Researcher: What surface does this nanobody cover on its target, the retrovirus-related pol polyprotein from transposon 17.6?

Modeller: Mostly a helical patch, plus a neighbouring loop and strand. All structures and binding changes here are computed, and no measurement confirms them.

Researcher: The target sequence is: MKETFVMRSHASDFGIGAILLQDRDGTLMSCRYASRKLLLRESRYSAALALVFAVTQFQRYLAFNHFILQTDHKPLSFLRADSPKNARLMRWALALQEFSFQVVHIPGSENVHADVLSRLC

The starting nanobody, numbered sequentially rather than by an antibody scheme, is: QVQLVESGGGSVQAGGSLRLSCAASGTTLSIVSAGWFRQAPGKEREGVAALFLSFGTTYYADSVKGRFTVSLDNAKNTVYLQMNSLKPEDTALYYCAADFPSPVIDAGYFGQRYWGQGTQVTVSA

Here is the predicted structure of the unmutated complex.
Amino acid sequence: MKETFVMRSHASDFGIGAILLQDRDGTLMSCRYASRKLLLRESRYSAALALVFAVTQFQRYLAFNHFILQTDHKPLSFLRADSPKNARLMRWALALQEFSFQVVHIPGSENVHADVLSRLC
Amino acid sequence: QVQLVESGGGSVQAGGSLRLSCAASGTTLSIVSAGWFRQAPGKEREGVAALFLSFGTTYYADSVKGRFTVSLDNAKNTVYLQMNSLKPEDTALYYCAADFPSPVIDAGYFGQRYWGQGTQVTVSA
Repeated sequence: MKETFVMRSHASDFGIGAILLQDRDGTLMSCRYASRKLLLRESRYSAALALVFAVTQFQRYLAFNHFILQTDHKPLSFLRADSPKNARLMRWALALQEFSFQVVHIPGSENVHADVLSRLC
Repeated sequence: QVQLVESGGGSVQAGGSLRLSCAASGTTLSIVSAGWFRQAPGKEREGVAALFLSFGTTYYADSVKGRFTVSLDNAKNTVYLQMNSLKPEDTALYYCAADFPSPVIDAGYFGQRYWGQGTQVTVSA
């Protein structure tokens, strides 16, 4: 059976968190965790930052695999390439294009582990 | 139409070396990341080497680490795989994959990945 990576990311007022999961016969099993505090200047667009943080931390696993990003934010409209808001968002959008993934929205109640990680900072 | 064309495959004795090339054409866009994959008969395709340009990082499968080196010549839009100390177990069809910027970010997909047709590498004992 082909293993599929699933990544979850979340941002809180205090930090960002991510978890890498594998689907093993229909059961998602956690493999890696990452988190860090947000700097004061990072409070805007923290959901996008959480995603960039996650792909950076997990590059070894994502280098060879298409993955599914599960998120409880509606974060990606501000990353539209046709209307960049500032240079930082543009750089983040371009960095994400170095990875192959699909975004799937999940309710916040299903993203508890990533949410907890984002608050432990 | 973006096309990736691999070259440099062939037959070699164990312990030998080969250099694979993967040239991108049909686009004005530059490669932003790339990888090499291989598939032996009856086996699943596996990742061999990857390079992320903006991050400046490379990754290798454990079976090839220390023997293979991936590189990117961005001016030529060409990815290379230098394969040294080749073993019979390295015999496979080798594919390159390259990612390019995509204008459609909010469609739920990121990056535009293309695949080559593959080049055969055969390592005899």

Where do they meet?

Modeller: The binder's CDR2 lies across target Gln59, Ala63, Glu98 and Phe99, with CDR1 also reaching Glu98. CDR3 meets Gln97 and the strand holding target Phe101 and Val103.

Researcher: The first trial is p.Ser54Met + p.Phe55Tyr, in CDR2. Ser54 hydrogen-bonds to target Glu98 through backbone and side chain, while Phe55 rests against target Thr56, Gln59, Ala95 and Phe99. What is the impact on binding?

Modeller: Negative, the prediction says, so the start remains the running best. No reliable pose emerges. Methionine cannot replace serine's hydroxyl, a possible cause, though either edit could be responsible.

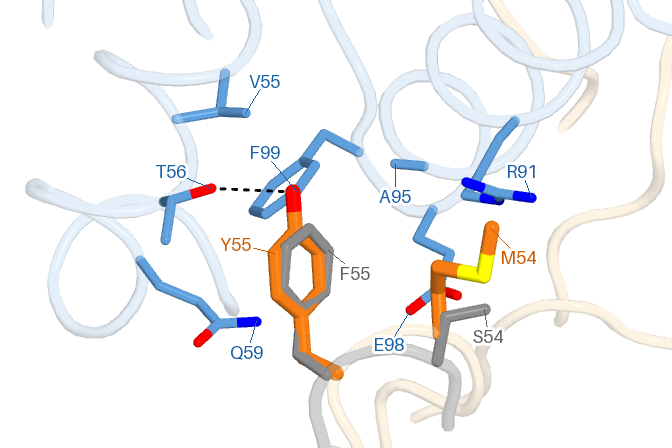
The sites of p.Ser54Met + p.Phe55Tyr near target Thr56, Gln59, Glu98 and Phe99, with old side chains gray, new ones orange and target residues blue. The close-ups each come from a single predicted structure, whose polar contacts are dashed; the description keeps to bonds found in a majority of the models.

Researcher: Next is p.Ser54Ile + p.Ile105Pro. Ser54 has those Glu98 bonds, and Ile105 in CDR3 grazes target Leu79 and Gln97. Is binding worse or better?

Modeller: Predicted to be far worse, with no dependable pose. Isoleucine removes the hydroxyl, and proline may distort CDR3.

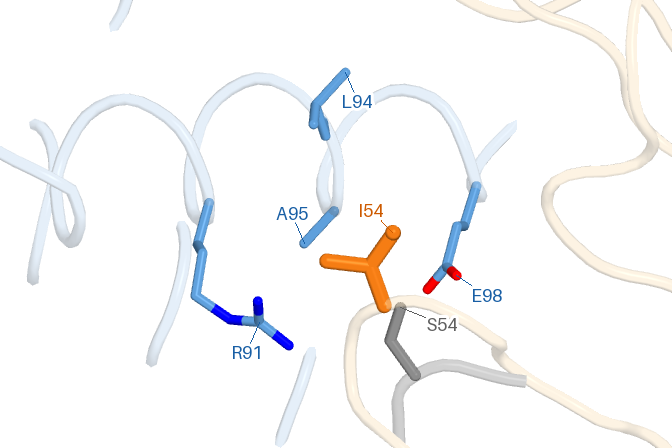
The p.Ser54Ile site with target Arg91, Leu94, Ala95 and Glu98.

Researcher: Is p.Pro101Arg bad news? That CDR3 proline only brushes target Gln97.

Modeller: No, good news: predicted binding rises, making this the running best. Arg101 leans on target Leu94, probably because its long side chain reaches further. Binder Arg113 also meets target Ser100, while binder Tyr59 and Tyr109 lose contact with target Ala63 and Gln102, respectively.

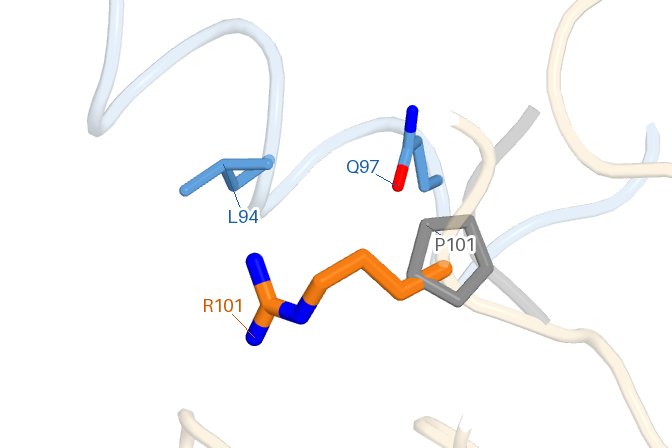
The p.Pro101Arg site with target Leu94 and Gln97.

Researcher: Take p.Ser33Thr + p.Phe55Ser. Ser33 in CDR1 hydrogen-bonds to target Glu98's backbone, and Phe55 now touches Glu98 alongside its earlier partners. Is binding tightened or loosened?

Modeller: Greatly loosened, by the look of the prediction, so the pair is dropped. There is no trustworthy pose. Threonine's extra methyl might crowd Glu98, and losing the ring may compound that.

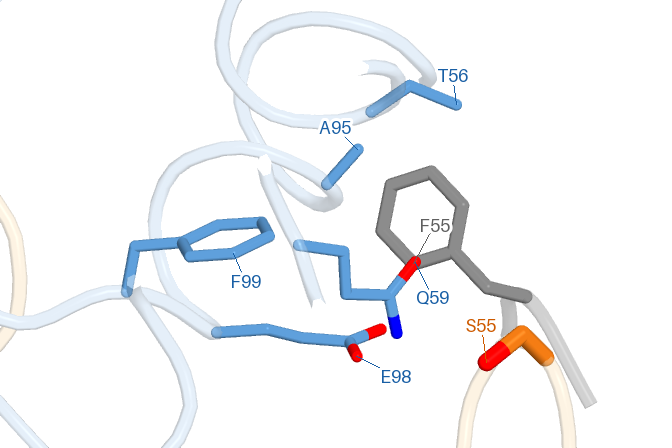
The p.Phe55Ser site with target Thr56, Gln59, Ala95, Glu98 and Phe99.

Researcher: How would you describe p.Val32Ala + p.Ser54Val? Val32 in CDR1 sits against target Glu98, Ser54's hydrogen-bond partner.

Modeller: Strongly negative in the model, again without a credible pose. Each hydrophobic replacement of Ser54 has now gone this way, suggesting that a small polar residue matters there, though each came with another edit.

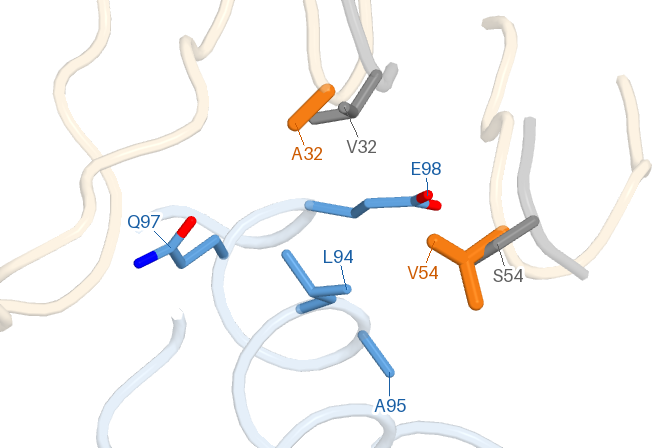
The sites of p.Val32Ala + p.Ser54Val with target Leu94, Ala95, Gln97 and Glu98.

Researcher: Now p.Ile105Trp + p.Gly108His, in CDR3. Ile105 currently contacts target Ala81, Ala93 and Gln97, and Gly108 skims target Val103. Worse or better?

Modeller: Neither; predicted binding is about unchanged, and the running best stays. Trp105 lies against target Leu94 and Gln97, while His108 finds no lasting partner. The extra bulk seems merely to exchange contacts.

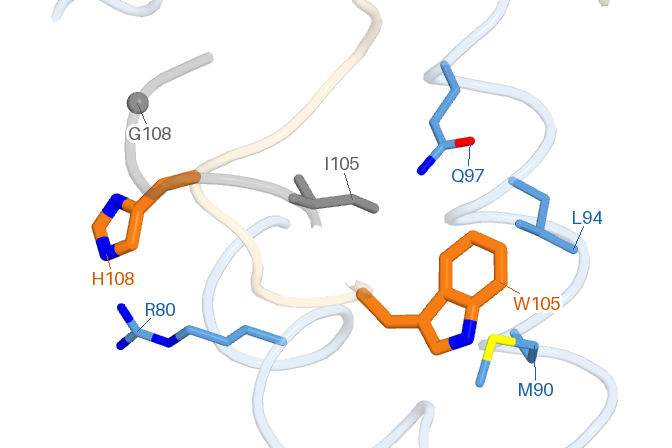
The sites of p.Ile105Trp + p.Gly108His with target Arg80, Met90, Leu94 and Gln97, the old binder overlaid on the new pose.

Researcher: Is p.Leu53Pro + p.Arg101Lys bad news? Leu53's backbone, in CDR2, hydrogen-bonds to target Glu98, and Arg101 rests on target Leu94.

Modeller: Yes, predicted binding suffers badly, so neither is kept. Pro53 hardly reaches Glu98, and Lys101 leaves Leu94 and just grazes Gln97. Binder Phe55 also loses Glu98, although Ser54 gains target Ala95. Proline has no backbone NH to donate, which could explain the missing bond, but the lysine may share the blame.

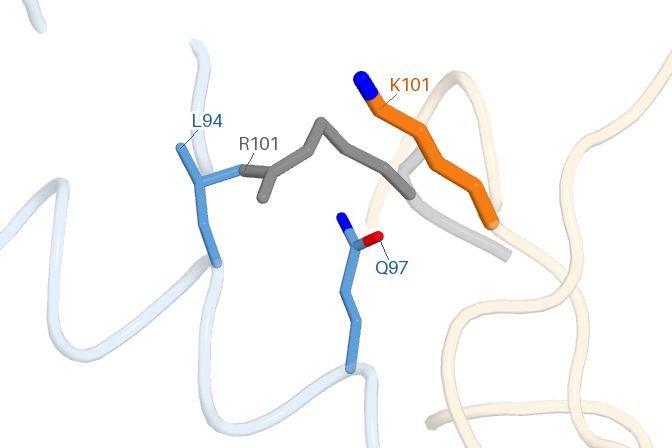
The p.Arg101Lys site with target Leu94 and Gln97.

Researcher: Consider p.Phe55Ser + p.Asp99His. Phe55 covers its patch from target Thr56 to Phe99, while Asp99 in CDR3 lightly touches target Gln97 through Ser100. Tightened or loosened?

Modeller: Seemingly neither, in the prediction, so the running best stands. Ser55 retains only a faint touch on Gln59, and binder Thr57 loses its hydrogen bond there. His99 settles against Gln97 through Ser100, so a gain may offset a loss. The pose survives Ser55 here, casting some suspicion on Thr33 in the earlier pairing.

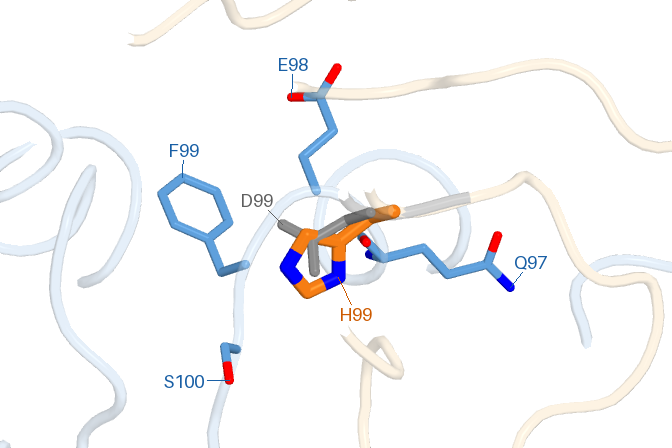
The p.Asp99His site with target Gln97, Glu98, Phe99 and Ser100.

Researcher: What is the impact of p.Leu53Ala + p.Asp99Lys? Leu53 has its backbone bond to target Glu98, and Asp99 those light contacts.

Modeller: Positive, as computed, and both enter the running best. Ala53 keeps the bond, which needs no large side chain. Lys99 hydrogen-bonds to the backbone of target Gln97 and Phe99 and lies against Phe99 and Ser100. Binder Tyr59 regains target Ala63, and Phe110 reaches Gln97. An amine plausibly suits backbone carbonyls and the nearby glutamate better than an acid does, though neither edit is isolated.

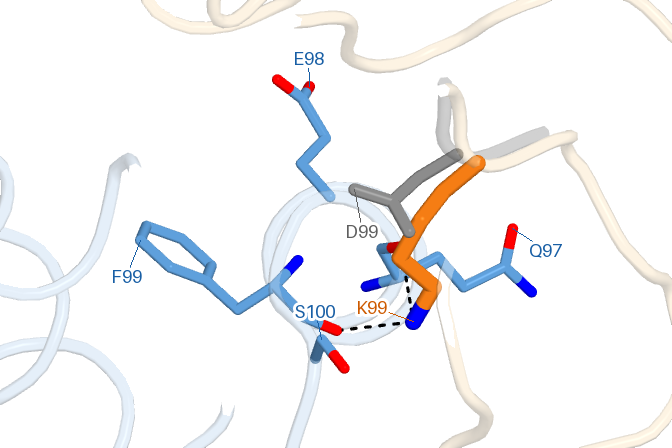
The p.Asp99Lys site with target Gln97, Glu98, Phe99 and Ser100.

Researcher: Then p.Val32Leu + p.Ser102Thr. Val32 touches target Glu98, and Ser102's backbone, in CDR3, bonds to target Gln97. Worse or better?

Modeller: Worse, by prediction, and both are discarded. Leu32 touches Gln97 as well as Glu98, and Thr102 keeps the bond, but binder Lys99 loses target Ser100. The added bulk may displace neighbours.

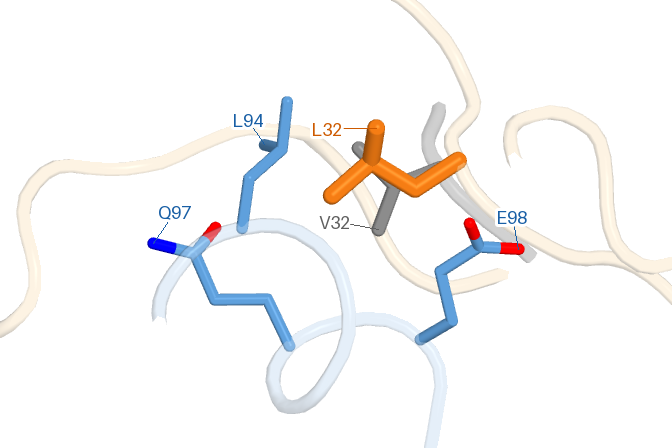
The p.Val32Leu site with target Leu94, Gln97 and Glu98.

Researcher: Is p.Phe55Leu bad news? The ring contacts target Thr56, Gln59, Ala95, Glu98 and Phe99.

Modeller: Yes, modelled binding suffers, so Phe55 stays. Leucine keeps Gln59 and Phe99 and makes a backbone bond to Glu98, but misses Thr56 and Ala95. Binder Phe52 also loses Gln59. Leucine is probably too small to span this patch.

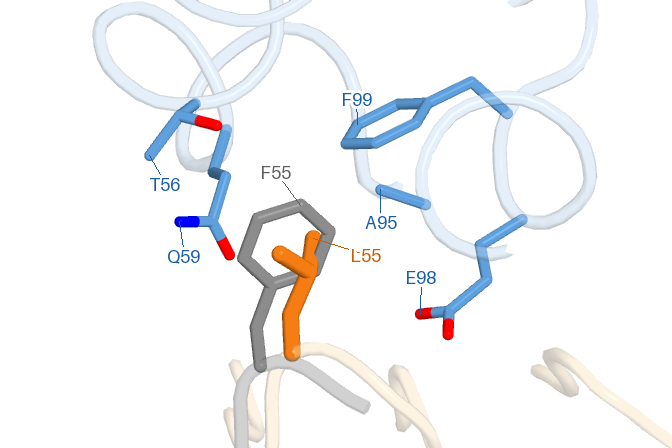
The p.Phe55Leu site with target Thr56, Gln59, Ala95, Glu98 and Phe99.

Researcher: In CDR3, Tyr109 now has no consistent target partner. Does p.Tyr109Leu tighten or loosen binding?

Modeller: Apparently neither, in the model, and it is not adopted. Leu109 nestles against target Leu76 and Leu96, but binder Phe110 loses target Leu79, perhaps an even hydrophobic trade.

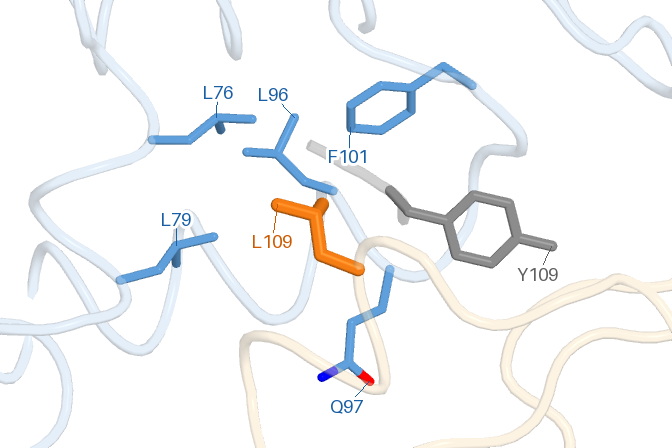
The p.Tyr109Leu site with target Leu76, Leu79, Leu96 and Gln97, the old binder overlaid on the new pose.

Researcher: How about p.Val32Ala + p.Tyr109Leu? Val32 sits against target Glu98, and Tyr109 is still unpartnered.

Modeller: The predicted impact is positive, giving a new running best. Ala32 still touches Glu98, and Leu109 meets target Leu96 and Gln97. Binder Arg101 gains a salt bridge to Glu98, while Ile105 and Asp106 reach target Met90 and Arg80, respectively. Ile105 gives up Gln97, and Phe110 gives up Leu76 and Leu79. Since Leu109 alone was neutral, Ala32 seems to make the difference, by itself or with the leucine, perhaps by letting CDR3 reseat.

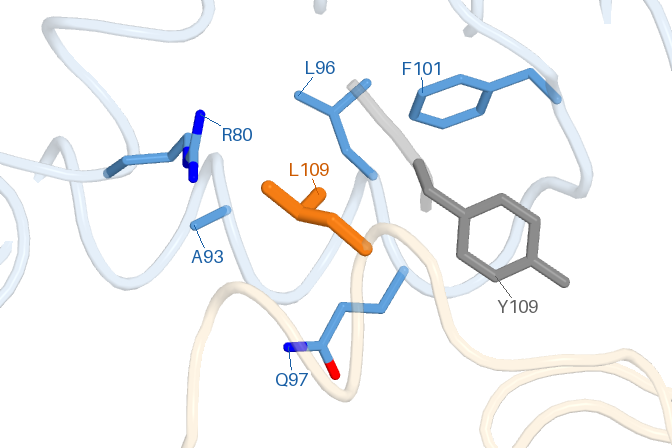
The p.Tyr109Leu site with target Arg80, Ala93, Leu96 and Gln97, the old binder overlaid on the new pose.

Researcher: Next, p.Phe52Leu + p.Leu109Tyr. Phe52 in CDR2 contacts target Gln59, Ala63, Glu98 and Phe99, and Leu109 contacts Leu96 and Gln97. Worse or better?

Modeller: Computed to be worse, so the running best holds. Leu52 keeps the same partners, but Tyr109 loses Leu96. Despite gains elsewhere, Ile105 leaves target Met90, and Asp106 loses its salt bridge to target Arg80. That hints that leucine supports CDR3's placement, though the smaller residue at 52 could also cost something.

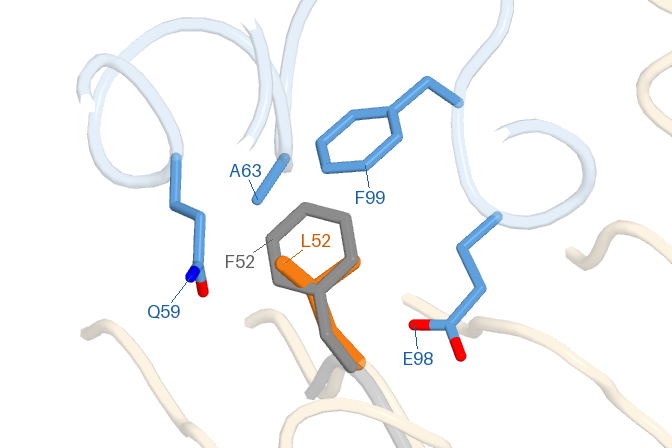
The p.Phe52Leu site with target Gln59, Ala63, Glu98 and Phe99.

Researcher: Is p.Phe55Tyr + p.Asp106Ser bad news? Phe55 covers its usual patch, and Asp106 in CDR3 pairs with target Arg80.

Modeller: Yes, predicted binding drops, and neither is kept. Tyr55 preserves the ring's contacts and hydrogen-bonds to target Thr56. Ser106 still touches Arg80 and bonds to target Asp82, but cannot form the salt bridge. Binder Leu109 gains target Leu79, while Phe110 loses target Phe101. The lost charge pair is a plausible cause, though the edits are not separated.

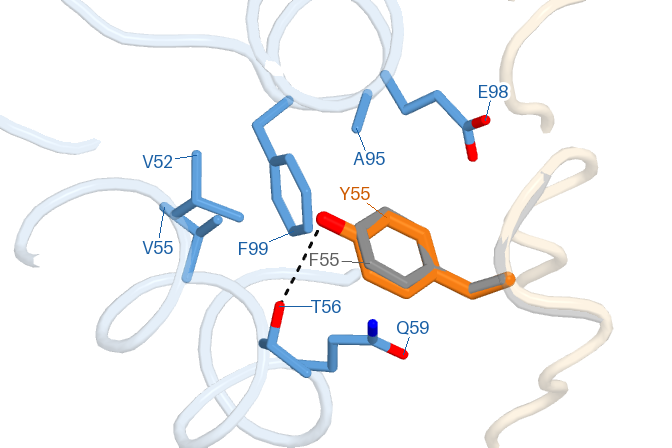
The p.Phe55Tyr site with target Thr56, Gln59, Ala95, Glu98 and Phe99.

Researcher: Which design is best overall?

Modeller: The one carrying p.Val32Ala + p.Leu53Ala + p.Asp99Lys + p.Pro101Arg + p.Tyr109Leu. It is predicted to bind far better than the start, with moderate confidence in its interface.

Its sequence is: QVQLVESGGGSVQAGGSLRLSCAASGTTLSIASAGWFRQAPGKEREGVAALFASFGTTYYADSVKGRFTVSLDNAKNTVYLQMNSLKPEDTALYYCAAKFRSPVIDAGLFGQRYWGQGTQVTVSA

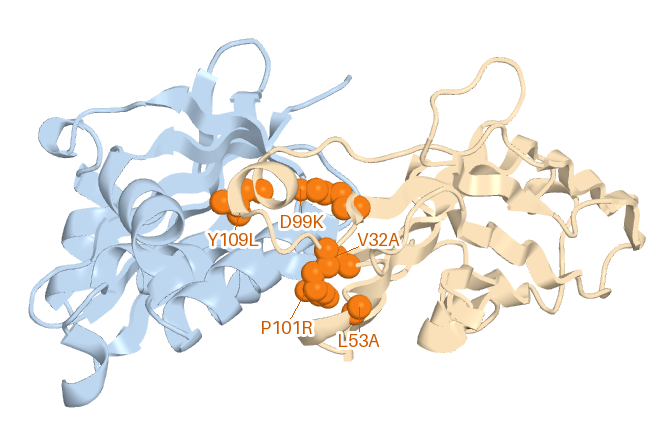
The whole final complex, with the target pale blue, the binder pale orange and side chains that differ from the start as orange spheres.

Researcher: What does this target want from a binder?

Modeller: The predictions favor a close fit around target Glu98, with small residues at binder positions 32 and 53, serines at 33 and 54, and Arg101 supplying a positive charge. They favor Lys99 for the neighbouring target backbone, and aromatic rings at binder 52 and 55 over target Gln59 and Phe99. Further along CDR3, they favor hydrophobic Ile105, Leu109 and Phe110, with acidic Asp106 facing target Arg80.

They argue against shrinking Phe55 to leucine on its own and, from paired edits only, against hydrophobic residues at 54, proline at 53, added bulk at 32 or 33, and removing the charge at 106.